Recognition of a HigA antidote protein by a nanobody

A binding site that mixes nonpolar and polar groups poses a problem: a partner gains by covering hydrocarbon, but pays for each charge or amide that it strips of water without compensation. The site on this bacterial HigA family addiction module antidote protein was of that kind, spread over helices and adjoining loops.

Target sequence: MPTRAKRTAPSRRQPTHPGAILRQDVLPALALSVTHAARDLRVTRQTLHRLLSESTSVTPDMAVRLGKFCGNGPELWMRMQAAYDLWKAERALQDQVRAIPNRARRRPRLLPGGLRGDKPTRRGVRAEAP

Starting nanobody: QVQLVESGGGMVQPGGSLRLSCAASGFIIVLVPMSWVRRAPGKGPEWVSTINIIEGTISYADSVKGRFTISRDNAKNTLYLQMNSLKPEDTALYYCATETHYNYRTEIHWGQGTQVTVSS

Computed backbone of the complex, before any changes:
């Protein structure tokens, strides 16, 4: 089976939901059924199914459980969920955010004689910090 | 308990190929960066390649670019290194390695290594 074969997103793709990692990679690697995994995680099968179907979020509670269950700790689970949620929020709010000013942006100044100075340097979208 | 077990080494002639495997247990490999590191006799460790978490961004040492390919099978929790066009200078003990991080603790894990010998 190819690694990451489940990615079908465009060039600027949606982050992977943590439920997909659990469904596609973790449960197969552990050779566990949903029933056994739910028992080990101390959650209901329904709760686990909702996460595996990507219809619910990883909460801090679930991240702690998954962190122990997988042996990788809870932090990555929260980061995956946050990346997914942030991507969705940015797309859903695109028009509203366009109207929000960047109050930290430097404004061009007029030069003596009325001419405008240099425009601000443009960088890729990854140049701004959170 | 974290465990990494390398296999697939052996003796080959220059220009030959080998595929190394690293079976992981105690953690899930898609959730940490996984690396290959090698140690030639009498020398310190040399980084070879890394595959990053989830999206799997890959990087290689200049000395192996174009000849080696790192990959993983997430469902088998196993890391691979395909080594082609092998040279005598590739002779080394090859380890897979990872760094795990829990809040305030960072731990580095290595396997026992698998020997690759390239000679005429």
């Amino acid at each position: 089976m190819p690694t990451r074969a489940k990615r079908t997103a465009p060039s600027r793709r949606q982050p992977t939901h943590p439920g997909a990692i659990l469904r596609q990679d973790v449960l197969p690697a552990l050779a566990l059924s949903v029933t056994h995994a739910a028992r080990d995680l101390r959650v209901t099968r329904q709760t686990l199914h909702r996460l595996l179907s990507e219809s619910t979020s990883v909460t801090p509670d679930m991240a702690v459980r998954l962190g122990k269950f997988c042996g990788n700790g809870p932090e990555l689970w929260m980061r995956m969920q946050a990346a997914y949620d942030l991507w969705k929020a940015e797309r859903a709010l695109q028009d509203q955010v366009r109207a929000i000013p960047n109050r930290a942006r430097r404004r061009p100044r007029l030069l003596p004689g009325g001419l405008r100075g240099d425009k601000p340097t443009r960088r890729g979208v990854r140049a701004e910090a959170p | 308990q974290v465990q990494l077990v390398e296999s697939g080494g052996g003796m080959v002639q220059p220009g030959g190929s080998l595929r190394l495997s690293c079976a992981a247990s105690g953690f899930i490999i898609v959730l940490v960066p996984m690396s290959w590191v090698r140690r030639a006799p009498g020398k310190g460790p040399e980084w070879v390649s890394t595959i990053n978490i989830i999206e799997g961004t890959i990087s290689y040492a200049d000395s192996v670019k174009g000849r080696f390919t790192i990959s993983r099978d997430n469902a088998k929790n196993t890391l691979y290194l395909q080594m082609n066009s092998l040279k005598p200078e590739d002779t080394a003990l090859y380890y897979c390695a990872t760094e795990t991080h829990y809040n305030y603790r960072t731990e580095i894990h290595w396997g026992q290594g698998t020997q690759v010998t390239v000679s005429s």

All structures and outcomes described here came from prediction, and none was measured. Residues are numbered sequentially along each chain, without an antibody numbering scheme.

At the start, the binder's CDR1 loop set I28 against target V26, L30 and C70, and L31 against target N72, L76 and W77. In CDR2, I54 met target I21 and M80, while Y102 in CDR3 lay on target G73. Framework residues touched target D25 and A29. Each mutant was made from, and compared with, the best design so far, called the template.

E55A+Y102H was predicted to be harmful. Binder E55, in CDR2, had lacked a steady partner, while histidine offered a smaller, more polar ring where tyrosine had covered target G73. The mutant could not be placed reliably, and neither mutation could be singled out.

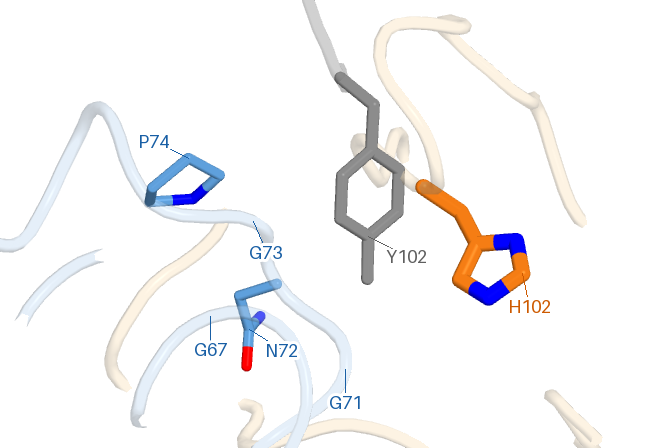
Y102H overlaid on the template's pose near target N72, G73 and P74, with the old side chain gray, the new one orange and target residues blue. Only one of the repeated predictions is pictured each time, with dashes for its possible hydrogen bonds; the description keeps to bonds found in a majority of the models.

With I54D+E55S, predicted affinity decreased. No dependable pose emerged, but a short carboxylate at binder position 54 would probably be costly to bury against nonpolar target I21 and M80.

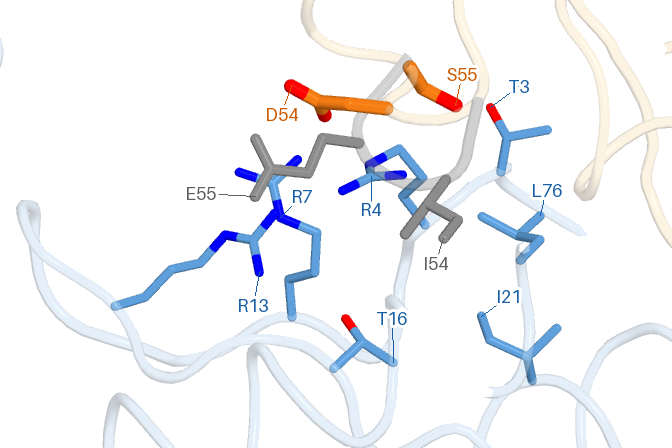
I54D+E55S overlaid on the template's pose near target T16, I21 and L76.

I54R was predicted to bind more tightly and became the template. The arginine left target I21 and M80 to form a hydrogen bond with Q24 and a salt bridge with D25. As the pose shifted, binder V30 reached target D25, L31 reached target V26, and I28 made a backbone hydrogen bond to target C70. These gains apparently outweighed the lost packing, which included some from the framework.

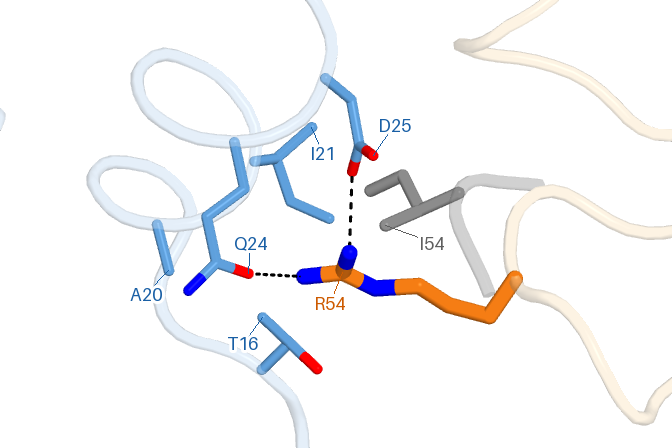
I54R near target I21, Q24 and D25, with the previous binder overlaid on the new pose.

I28F gave a predicted loss. The ring added target V26 to the packing on L30 and C70, but the binder moved and gave up its backbone hydrogen bond to target C70, which may have cost more.

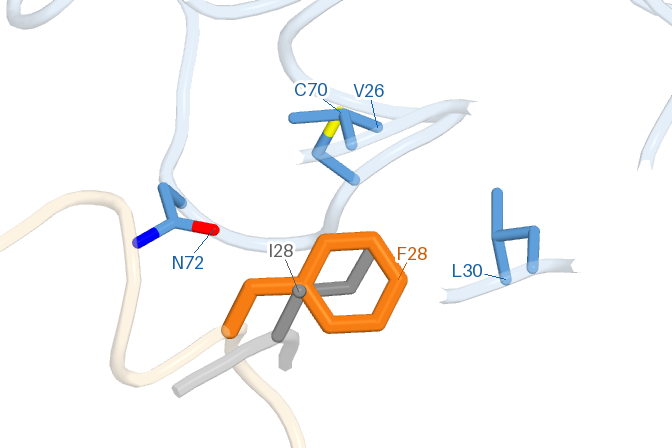
I28F beside target V26, L30, C70 and N72.

I28F+R54I+S59F was predicted to be helpful and was carried forward. In a shifted pose, binder F28 covered target V26, A29, L30 and C70, and the restored I54 traded arginine's polar bonds for packing on target T16, I21 and M80. Also in CDR2, F59 met target R7, I53 met target L76, and E55 hydrogen-bonded to the backbone of target T16. Binder V30 gained target I21. Since I28F alone had been unfavorable, its value may have depended on the accompanying mutations.

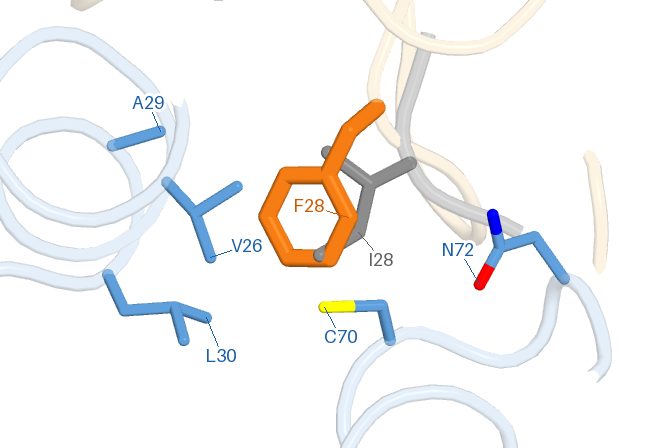
I28F among target V26, A29, L30 and C70.

V30I+L31P+F59S caused a large predicted loss and left no reliable pose. Binder V30 had rested on target I21 and D25, L31 on target C70, N72, L76 and W77, and F59 on target R7. Proline lacks leucine's reach and restricts the backbone, so it may have distorted CDR1, although its effect was not isolated.

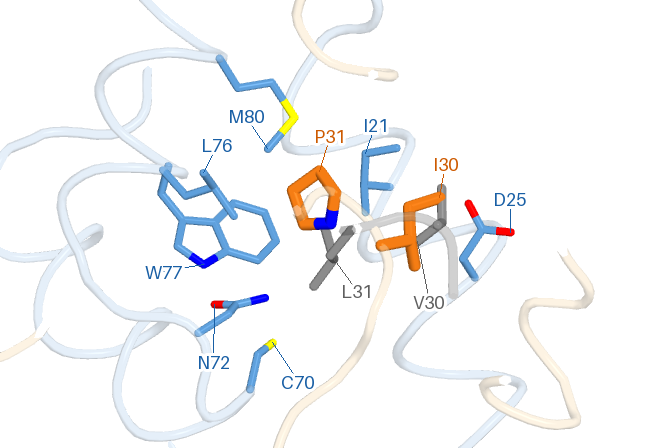
V30I+L31P near target I21, D25, L76 and W77.

I54L+H101N was predicted to bind more weakly. Leucine, which branches farther from the backbone than isoleucine, kept target I21 and M80 but exchanged T16 for L76, and binder E55 lost its bond to the T16 backbone. CDR3 position 101 only grazed target N72 before and after, making the changes around T16 the likelier cause.

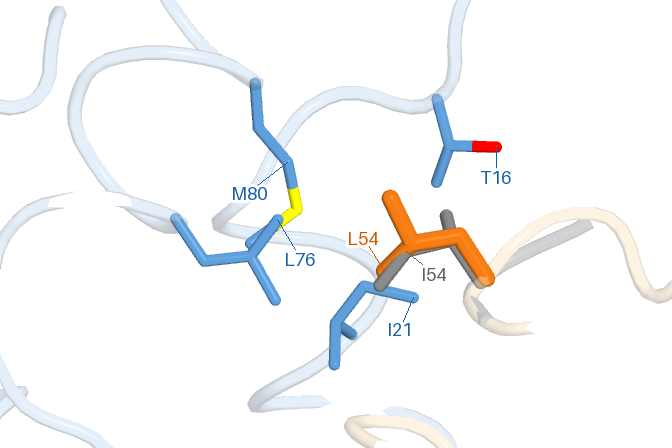
I54L beside target T16, I21, L76 and M80.

S35F+Y104G brought a predicted gain and became the template. Binder position 35, in CDR1, had no steady target contact with either side chain, and glycine in CDR3 removed only a faint touch on target E75. The pose shifted, but the contacts did not explain the improvement.

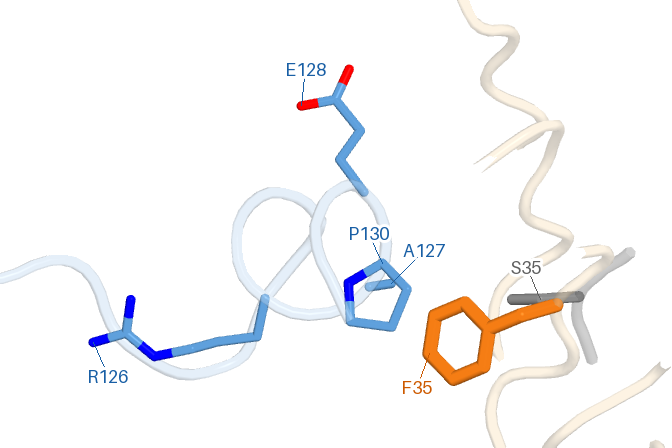
S35F with target R126, A127, E128 and P130.

F28P+I54V was predicted to be very harmful. Proline kept target V26 and L30 but let go of A29 and C70, while valine lay on target L76 and M80, away from T16 and I21. Binder E55 lost its hydrogen bonds to target T16. The smaller side chains probably filled their patches poorly, and new contacts elsewhere in the shifted pose did not compensate.

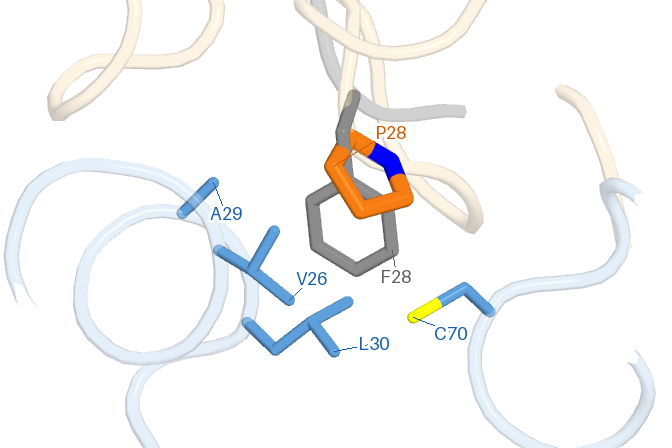
F28P beside target V26, A29, L30 and C70.

V30E sharply decreased predicted affinity. The complex could not be modelled with confidence, but valine had sat against target I21 and D25, where glutamate would presumably face both a nonpolar surface and a like charge.

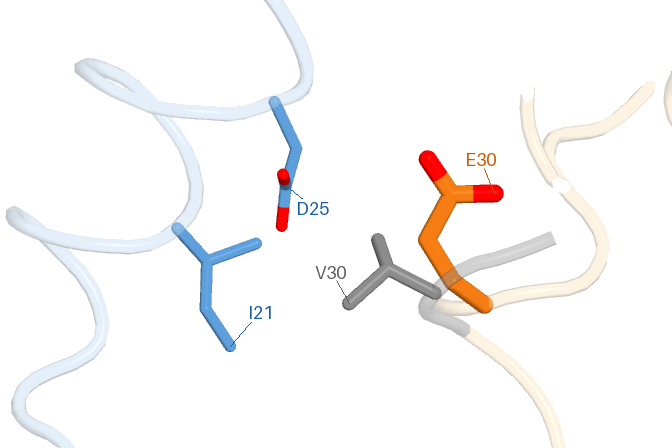
V30E next to target I21 and D25.

V30K+I54Q was predicted to bind much more weakly, again without a trustworthy pose. Lysine might have paired with target D25, yet both mutations put polar groups where hydrocarbon had covered target I21. Losing that cover was a plausible cause.

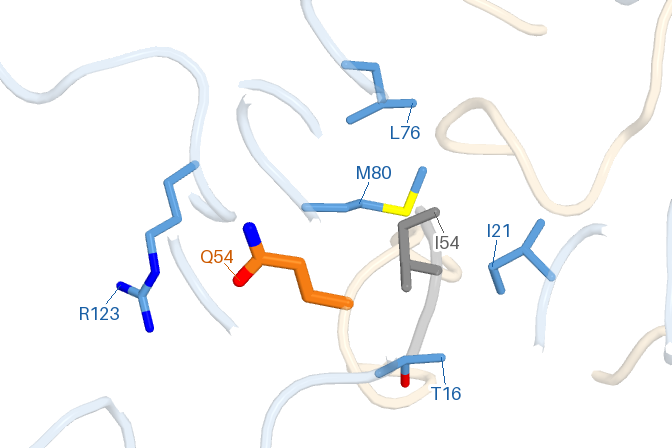
I54Q overlaid on the template's pose near target T16, I21 and M80.

F28W+L31F+Y102Q produced a large predicted loss. Binder F28 had fitted the patch around target V26, L31 the one around target W77, and Y102 had leaned on target N72. The bulkier CDR1 residues may have crowded the site, but no reliable pose was available to confirm this.

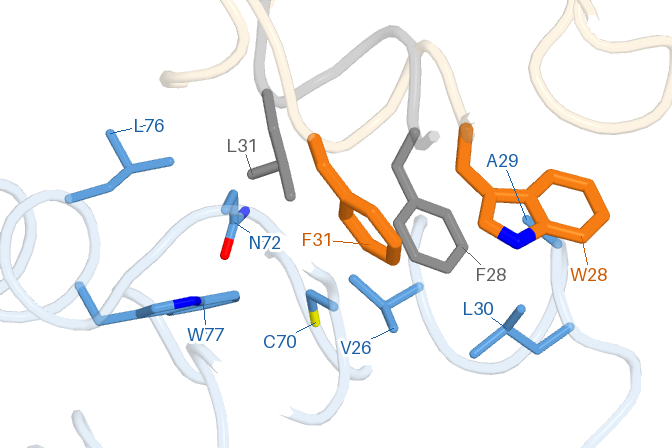
F28W+L31F near target V26, L30, N72 and W77.

For L31M+F35M+T50N, predicted affinity decreased steeply. Binder M31 kept leucine's partners and added target I21, while position 35 and CDR2 position 50 still made no steady contact. The pose moved, however, and binder E55 lost its hydrogen bonds to target T16. New bonds to target N72 and D25 were apparently no substitute.

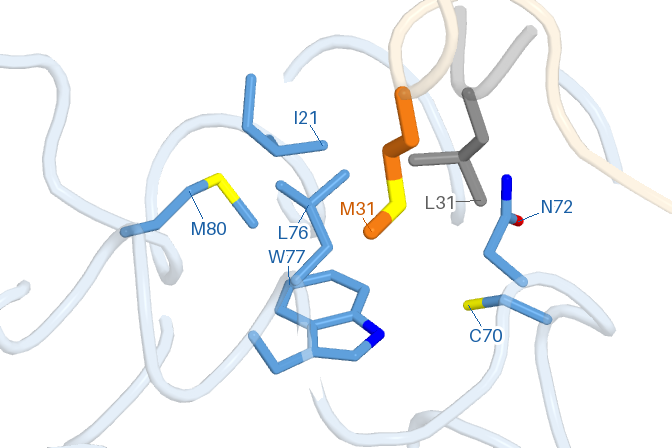
L31M among target I21, N72, L76 and W77.

F35W was predicted to be harmless but brought no clear gain, so the template stayed. In a shifted pose, tryptophan reached target A127, binder W47 met target R126, and binder Y102 met target G71. Extra contact near the target's C terminus seemed to be worth little.

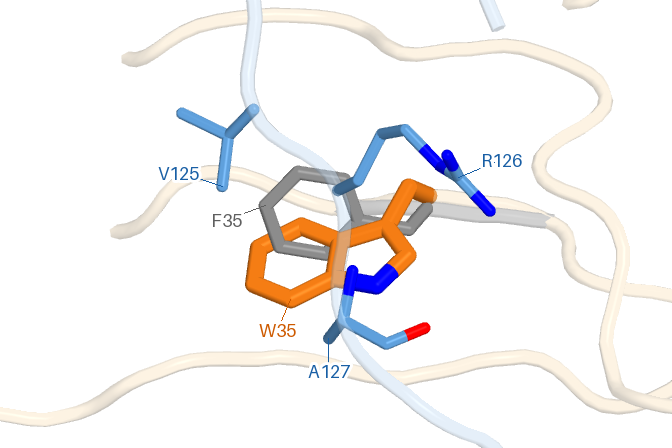
F35W near target V125, R126 and A127, with the template overlaid on the new pose.

T50F+E55M was predicted to be strongly harmful. Binder F50 found no steady partner, and methionine merely brushed target R13 where glutamate had hydrogen-bonded to the side chain and backbone of target T16. Binder I54 also slid from target T16 to L76. Loss of this polar attachment was a likely cause, although an indirect effect of F50 remained possible.

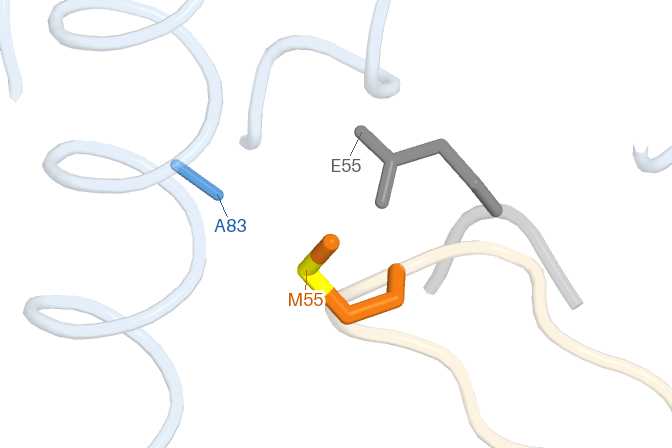
E55M with target A83, the template overlaid on the new pose.

F28M was predicted to bind far more weakly. Methionine kept target V26, L30 and C70 and gained a backbone hydrogen bond to target N72, but lost A29. As the pose changed, binder I54 left target T16 and M80, and E55 lost its bond to the T16 backbone. The rigid ring had perhaps helped to position CDR2 as well as its own loop.

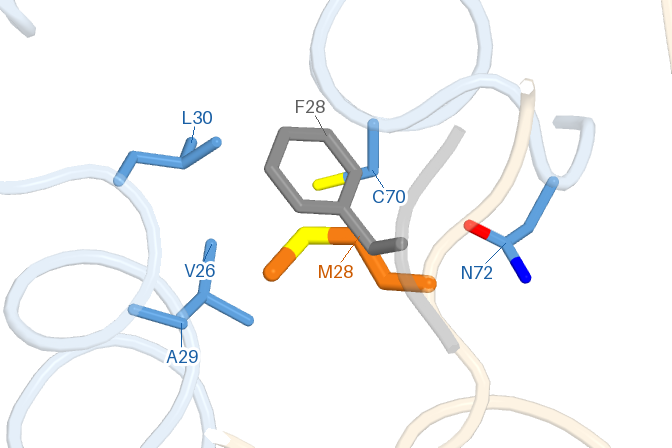
F28M beside target V26, A29, L30, C70 and N72.

The best design overall carried I28F+S35F+S59F+Y104G. It had a confidently modelled interface and was predicted to bind far more tightly than the starting nanobody.

Final sequence: QVQLVESGGGMVQPGGSLRLSCAASGFFIVLVPMFWVRRAPGKGPEWVSTINIIEGTIFYADSVKGRFTISRDNAKNTLYLQMNSLKPEDTALYYCATETHYNGRTEIHWGQGTQVTVSS

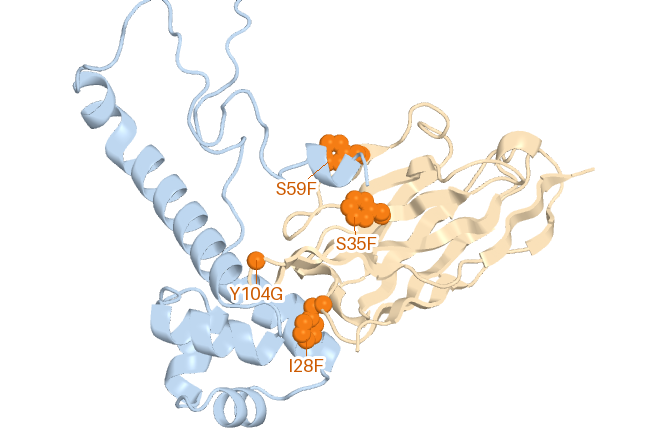
The final complex, with the target pale blue, the binder pale orange and side chains that differ from the start as orange spheres.

The predictions favored a largely nonpolar interface carried by CDR1 and CDR2. In CDR1, this meant phenylalanine at 28 over target V26, A29, L30 and C70, a small uncharged valine at 30 against target I21 and D25, and leucine at 31 against target N72, L76 and W77. In CDR2, it meant isoleucine at 54 on target T16, I21 and M80, with glutamate at 55 hydrogen-bonded to target T16. Arginine at 54 offered an alternative through target D25, but worked better with isoleucine than with phenylalanine at binder position 28. Binder N74 and Y102 added packing on target D25 and N72, respectively, whereas F35, F59 and G104 had no steady contacts in the final model and earned no individual credit.

The predictions argued most directly against glutamate at binder position 30 and methionine at 28. Combined mutants also cautioned against proline or larger rings at 28 and 31, lysine at 30, and aspartate, glutamine, valine or leucine at 54. Added contacts were a poor guide on their own: every mutant seen to break the link between binder E55 and target T16 was predicted to bind more weakly, whatever it gained elsewhere.